User: The target is a type II toxin-antitoxin system RelE/ParE family toxin from Chitinophagaceae: MKVFSVLFTPEAKNDTLKARNWYERHNIGLARSFQECLDSKIESLKRNPLAASYLYKNLRSSKIKRFPYNIIYKVSGNQIQIIAIFHHSRNPREWKKRI
The starting binder is a nanobody: EVQLVESGGGLVQPGGSLRLSCAASGRTVEDPNMAWFRQAPGQEREFVAGINWFGSKTLYADSVRGRFTNSRDNSKNTLYLQMNSLRAEDTAVYYCAADSKYYYYPPPSEDEYDYWGQGTLVTVSS

A model of the two together, with the target as the first chain:
């Protein structure tokens, strides 16, 4: 059984911190909830990284529950590489520049 | 460059508690994964506890699970290790470490950590 590691690109890490900081400024409970929902999604991806359909080229997309963000990622060997944590209202062109 | 300085070590009786701190300073990747390792005399350095850069995942070595609590305060760039129910076998120099990679989970292997403190001694003795 393959063991998957999860890596974030620098841009995806920044996306994550910006989202959490934005929620924290408004309500620490929302920031915690965002953190928990992201963790849950990462665990789900580790268990079944190929469950989500392809979105664009070799990238897949999965929604973070309860929040208007998607995880944009790809699978290479035993690595899950998170390319973006992307708000639903933003232009997809912004994360497409990262590939 | 990141500099890590541990503090809070000392002498404590079995069953006692101690809280270690690790202050991080300098330029690095924002909010690295951080971990505690320990080394007893004549032993290899071993993973104790880790916390990811997001602050949401903590991992513990089996030998300390349930007794030690790892936490971080990113506003102060400080990592903490609350050690309860201490035993003689917890006697060791405790090192703070930080990585420079973007793993979501803190790695348990010391080879994945790029920055290390000088260590703080914890002695558990009656």
How does it sit on the target?

Reply: All structures and outcomes here come from computational predictions, not measurements. Numbering is sequential along each chain, with no antibody scheme.

The binder's CDR3 runs along a target strand, where Tyr102 and Tyr104 form backbone hydrogen bonds with the target's Phe8 and Val6. In CDR2, Trp53 and Phe54 lie against the target helix carrying Lys13 and Leu17, while Ser56 and Lys57 meet Asp39 and Glu43 on another helix. CDR1 reaches the target's Lys13. This design is the first reference, and any candidate that outranks the reference replaces it.

User: Tell me if F54T, Y102R and Y103P together compromise predicted binding.

Reply: Yes, severely, so the reference stays. Phe54 normally nestles among the target's Thr16, Leu17, Arg20, Phe34, Gln35 and Leu38, while Tyr102 and Tyr103 line the target strand. The candidate cannot be placed reliably. Losing these rings and putting proline into the paired segment could both hurt, but no change is isolated.

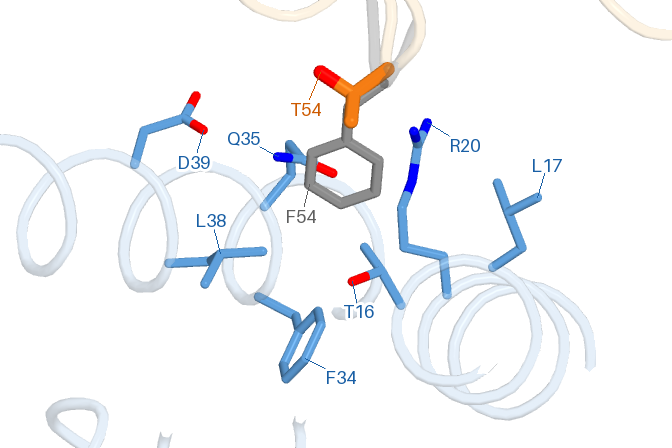
F54T near the target's Thr16, Leu17, Arg20 and Gln35, with the old side chain gray, the new one orange and target residues blue. Only one of the repeated predictions is pictured each time, with dashes for its possible hydrogen bonds; some don't hold up in repeat predictions, and the text doesn't count them.

User: Suppose Y103R alone were introduced. What would happen to binding?

Reply: It is predicted to improve, and this candidate becomes the reference. Tyr103 rests against the target's Leu7, whereas arginine only grazes Val6 and Leu7. Elsewhere, the binder's Asp31 trades a backbone hydrogen bond to the target's Lys13 for a salt bridge, and Tyr105 gains contact with Val6. The benefit may therefore be indirect.

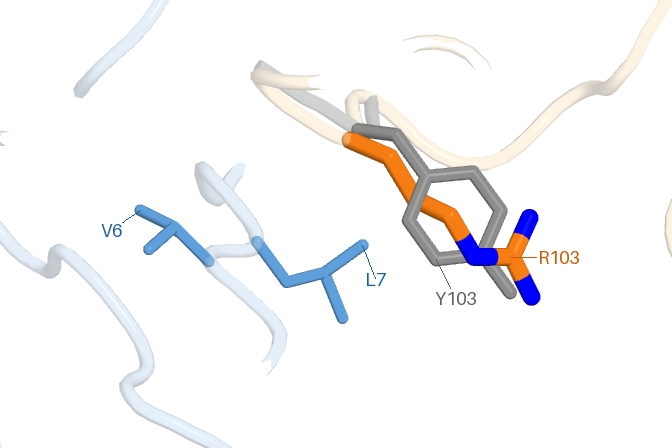
Y103R beside the target's Val6 and Leu7.

User: Briefly: E30P and predicted binding?

Reply: It impairs it, so Glu30 stays. Proline keeps the backbone hydrogen bond to the target's Lys13, but the neighboring Asp31 loses its salt bridge to that lysine. A stiffer, less acidic CDR1 may suit this positive charge less well.

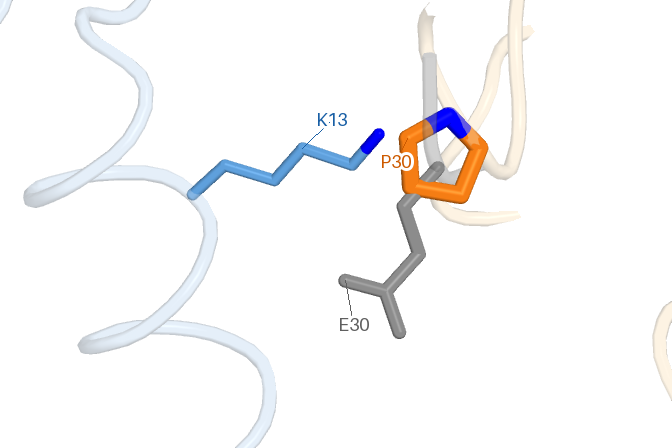
E30P beside the target's Lys13.

User: True or false: compared with the reference, E30K with Y102F changes predicted binding very little.

Reply: False; it deteriorates sharply, and neither is kept. Lys30 retains the backbone bond to the target's Lys13, and Phe102 retains tyrosine's contacts with Phe8, Pro10 and Lys13. However, Asp31's salt bridge reverts to a backbone bond, Phe54 leaves the target's Leu17, and Tyr105 leaves Val6. Placing a positive charge near Lys13 may be costly, though the missing tyrosine hydroxyl could also matter.

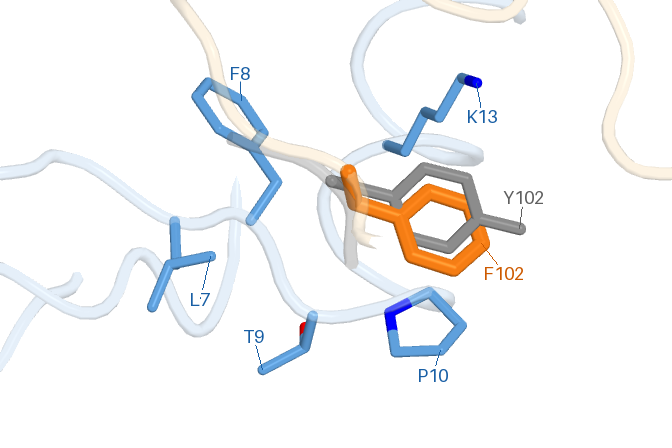
Y102F near the target's Phe8, Pro10 and Lys13.

User: Tell me if Y104V compromises modelled binding.

Reply: Yes, heavily, and Tyr104 stays. Besides its backbone pairing, tyrosine lies against the target's Val6, Phe8, Asp39 and Ile42 and hydrogen-bonds to Asp39. With valine, no dependable binding arrangement emerges. It is probably too short to span from strand to helix, and its side chain cannot donate a hydrogen bond.

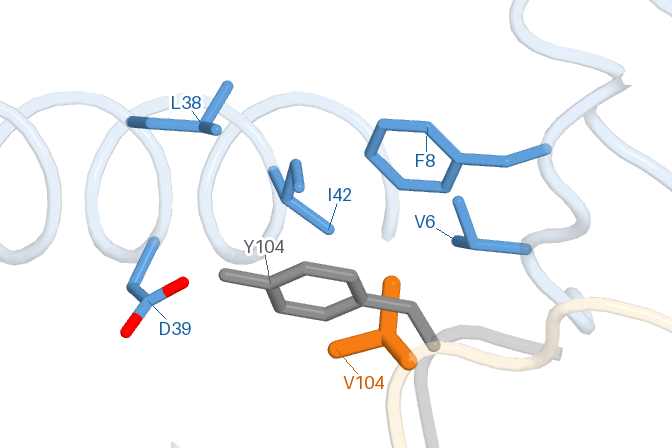
Y104V among the target's Val6, Phe8, Leu38, Asp39 and Ile42.

User: Suppose the binder carried Y105D. What would the prediction be?

Reply: Little change in binding, so the reference stands. Tyr105 touches the target's Val6, Ile42, Glu43 and Lys46 and hydrogen-bonds to Glu43. Aspartate instead forms a salt bridge with Lys46 but sits near the negative Glu43. The binder's Lys57 also nears the positive Lys46, and Phe54 loses contact with Thr16, Leu17 and Arg20. Gains and losses seem to cancel.

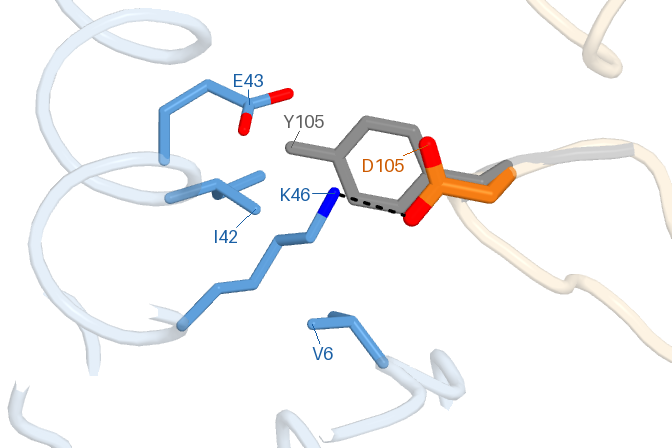
Y105D near the target's Val6, Ile42, Glu43 and Lys46.

User: Briefly: Y102N and computed binding?

Reply: It impairs it greatly and is dropped. Asparagine keeps the backbone pairing with the target's Phe8 and adds a hydrogen bond to Lys13, but no longer covers Pro10. Asp31's salt bridge disappears, Tyr105 loses some contact with the target's Glu43, and Phe54 shifts from Leu17 toward Phe34 and Gln35. A small polar group appears a poor substitute for a broad ring against proline.

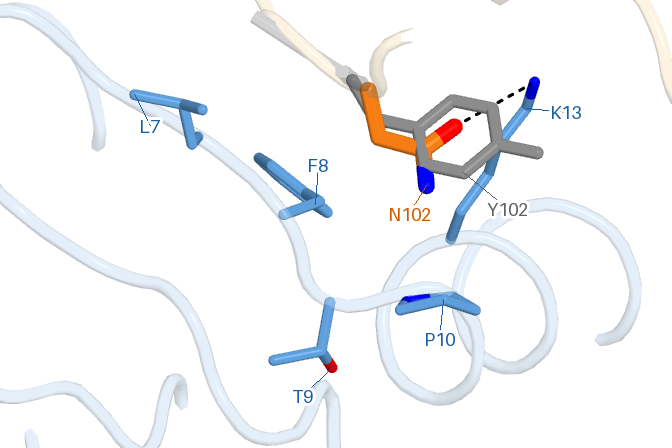
Y102N beside the target's Phe8, Pro10 and Lys13.

User: True or false: Y104E leaves predicted binding close to that of the reference.

Reply: False; it falls steeply, so the reference holds. Glutamate keeps the backbone pairing and contact with the target's Val6, but gives up Phe8, Asp39 and Ile42 for a salt bridge with Lys46, close to the like-charged Glu43. The binder's Tyr105 also loses contacts. A hydrophobic patch edged by acids probably disfavors a carboxylate.

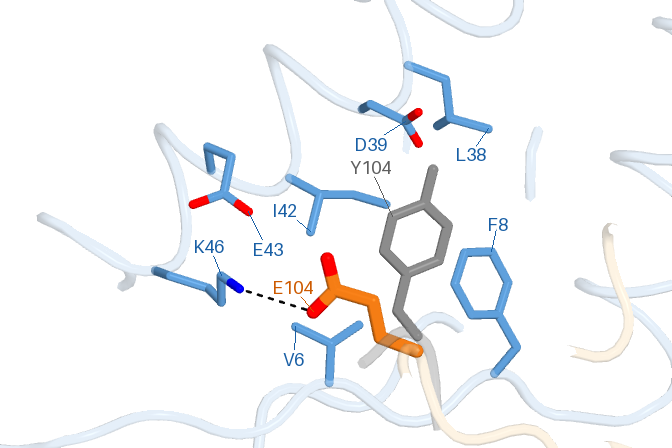
Y104E with the target's Val6, Phe8, Asp39, Ile42, Glu43 and Lys46.

User: Tell me if D31F, Y102G and Y104D together compromise expected binding.

Reply: Yes, badly, and none is carried forward. They remove Asp31's salt bridge to the target's Lys13 and both tyrosine rings flanking Phe8, and the binder's placement becomes uncertain. That fits the earlier losses at 102 and 104, but says little about D31F itself.

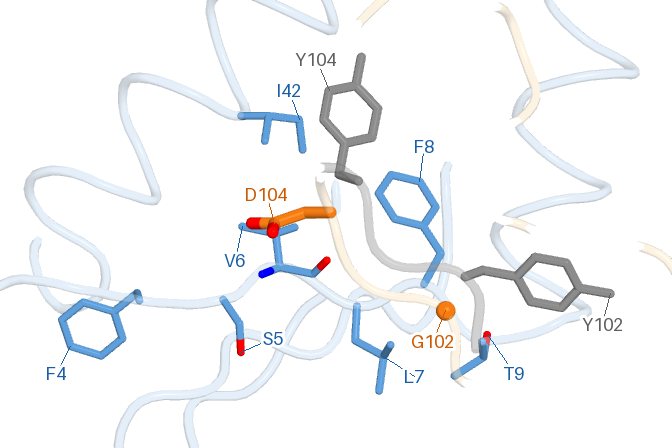
Y104D and Y102G, laid onto the earlier design's pose, near the target's Val6, Leu7, Phe8 and Ile42.

User: Suppose K57G and Y104E were combined. What would happen to binding?

Reply: It would probably weaken a great deal, so the reference remains. Glycine removes Lys57's salt bridge with the target's Glu43, glutamate replaces the ring spanning Val6 to Asp39, and no trustworthy complex results. Y104E is already damaging alone, so the cost of K57G is unclear.

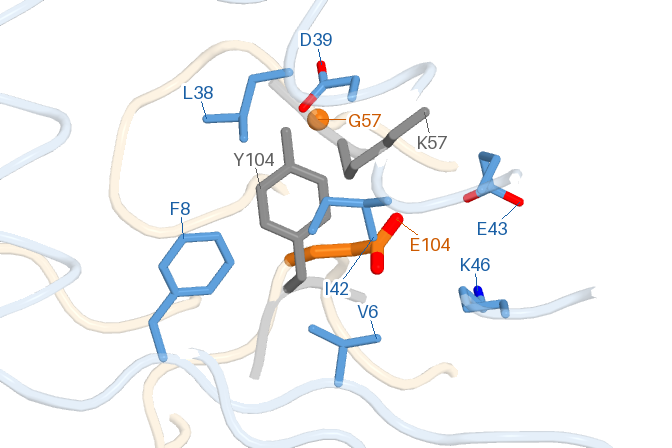
Y104E and K57G with the target's Val6, Phe8, Asp39, Glu43 and Lys46.

User: Briefly: T28S plus D99E, and predicted binding?

Reply: They improve it, and both join Y103R in the new reference. Neither position, in CDR1 and CDR3 respectively, touches the target steadily before or after, so contacts do not explain the gain. An effect on loop shape is possible, from either change or both.

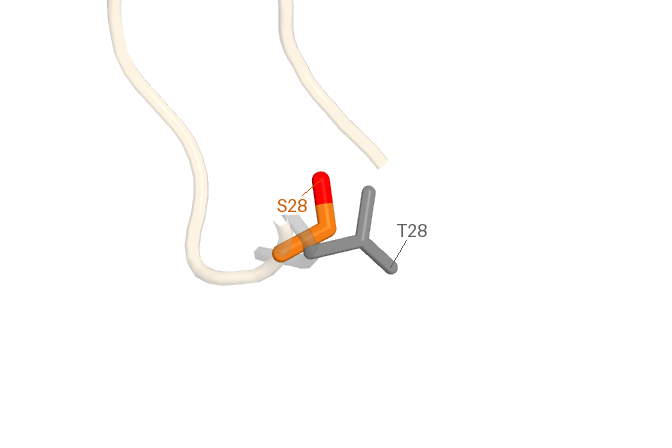
T28S, with no target residue close enough to be drawn.

User: True or false: G55H with Y104W changes modelled binding very little.

Reply: True, and the reference is retained. His55, like glycine, only brushes the target's Gln35. Trp104 preserves tyrosine's contacts, including the hydrogen bond to the target's Asp39, and also reaches Leu38, while Asp31 loses its salt bridge and Tyr105 leaves Ile42. Tryptophan plausibly fits because it too is a large ring with a hydrogen-bond donor.

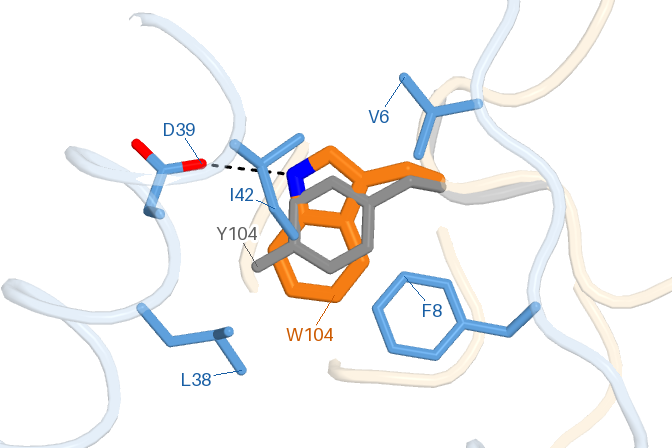
Y104W among the target's Val6, Phe8, Leu38, Asp39 and Ile42.

User: Tell me if S56Y, Y102L and Y105L together compromise predicted binding.

Reply: Yes, markedly, and all are discarded. Tyr56 abandons serine's hydrogen bond to the target's Asp39, bonding to Glu24 and lying against Arg20, Ile28, Arg32 and Gln35. Leu102 keeps tyrosine's contacts and adds Thr9, but Leu105 merely skims Glu43, losing Val6, Ile42 and Lys46. CDR1's hold on the target's Lys13 also thins. The new contacts seem not to repay those lost, though the blame cannot be divided.

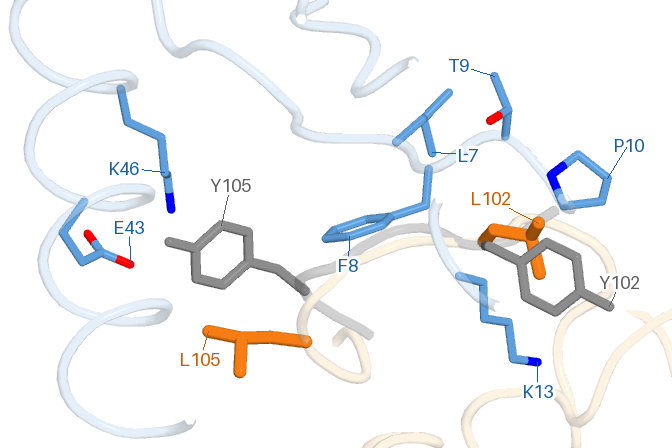
Y102L and Y105L near the target's Phe8, Pro10, Lys13, Glu43 and Lys46.

User: Suppose W53F, F54L and Y105D were introduced together. What would binding do?

Reply: It would likely improve, making this candidate the reference. Phe53 keeps tryptophan's contacts with the target's Phe8, Lys13 and Leu17 but loses Thr16. Leu54 keeps Thr16, Gln35 and a backbone hydrogen bond to Arg20, while releasing Leu17 and Leu38. Asp105 again bridges to the target's Lys46, with the same like charges nearby. Since Y105D alone was neutral earlier, the smaller CDR2 side chains may fit better, but no single change can be credited.

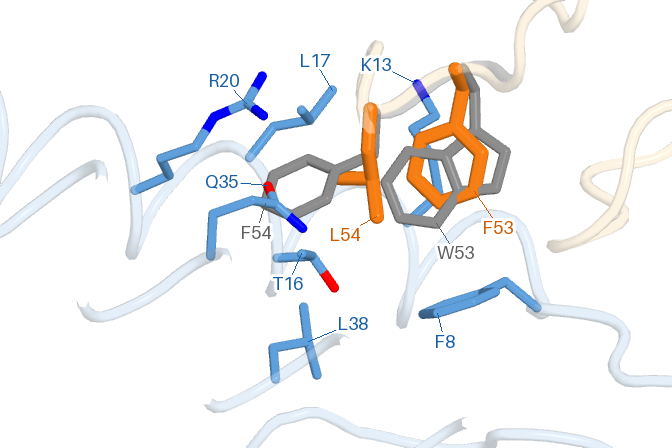
F54L and W53F near the target's Phe8, Lys13, Thr16, Leu17, Arg20 and Gln35.

User: Briefly: F53W, R103I and Y104K, and expected binding?

Reply: They impair it severely, so the reference stands, and the binder has no convincing position on the target. Trp53 was tolerated earlier, and Arg103 only grazes the target strand. The likeliest culprit, though unproven, is lysine replacing the Tyr104 ring against the target's Val6, Phe8 and Ile42.

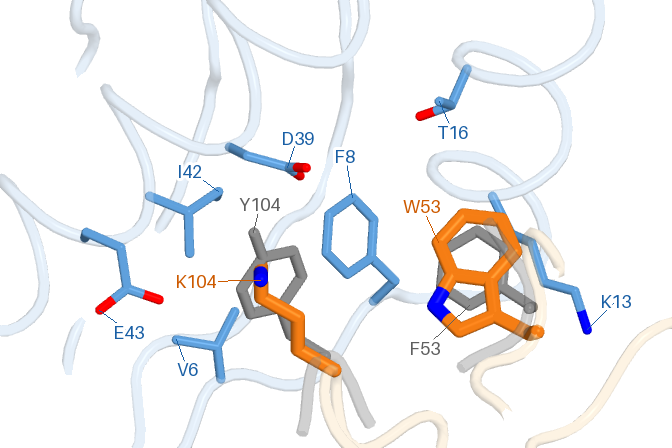
Y104K and F53W near the target's Val6, Phe8, Lys13, Asp39 and Ile42.

User: True or false: F53R makes little difference to predicted binding.

Reply: False; it deteriorates greatly, and Phe53 stays. Arginine loses the target's Phe8 and only glances off Lys13, Leu17 and Arg20, while the binder's Asp31 leaves Leu17. A positive side chain probably suits neither the hydrophobic surface nor the basic residues bordering it.

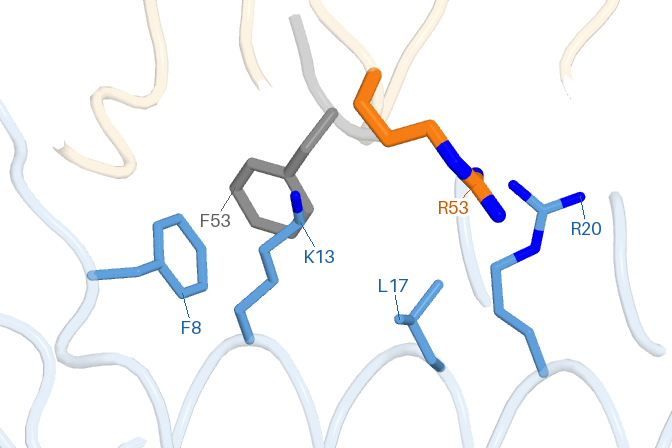
F53R beside the target's Phe8, Lys13, Leu17 and Arg20.

User: Which design comes out best overall?

Reply: The one carrying T28S, W53F, F54L, D99E, Y103R and Y105D. It ranks far above the start, with a confidently predicted interface.

Its sequence is: EVQLVESGGGLVQPGGSLRLSCAASGRSVEDPNMAWFRQAPGQEREFVAGINFLGSKTLYADSVRGRFTNSRDNSKNTLYLQMNSLRAEDTAVYYCAAESKYRYDPPPSEDEYDYWGQGTLVTVSS

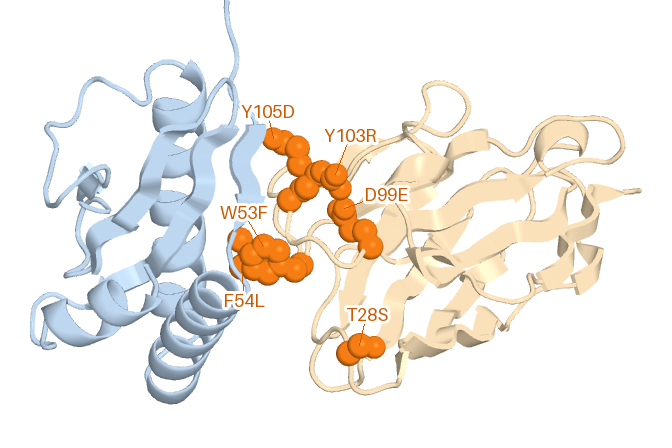
The whole final complex, with the target pale blue, the binder pale orange and side chains that differ from the start as orange spheres.

User: What does this target want from a binder?

Reply: The predictions favor CDR3 backbone pairing with the target's Val6 and Phe8, backed by large rings. Binder position 104 prefers an aromatic that can hydrogen-bond to the target's Asp39: tyrosine, or apparently tryptophan. Position 102 does best as tyrosine, covering Pro10 and Lys13. Position 53 favors an aromatic against the target's Phe8 and Leu17, with a hydrophobic neighbor at 54; phenylalanine and leucine are the pair in the best design.

Around that core, the best design keeps acidic Glu30 and Asp31 by the target's Lys13, Ser56 bonded to Asp39, and Lys57 paired with Glu43. Arginine is favored over tyrosine at 103, and 105 accepts tyrosine or aspartate.

The predictions argue against small or charged residues at 104, asparagine at 102, arginine at 53 and proline at 30. On this surface, a new salt bridge or hydrogen bond is not expected to make up for losing a central ring.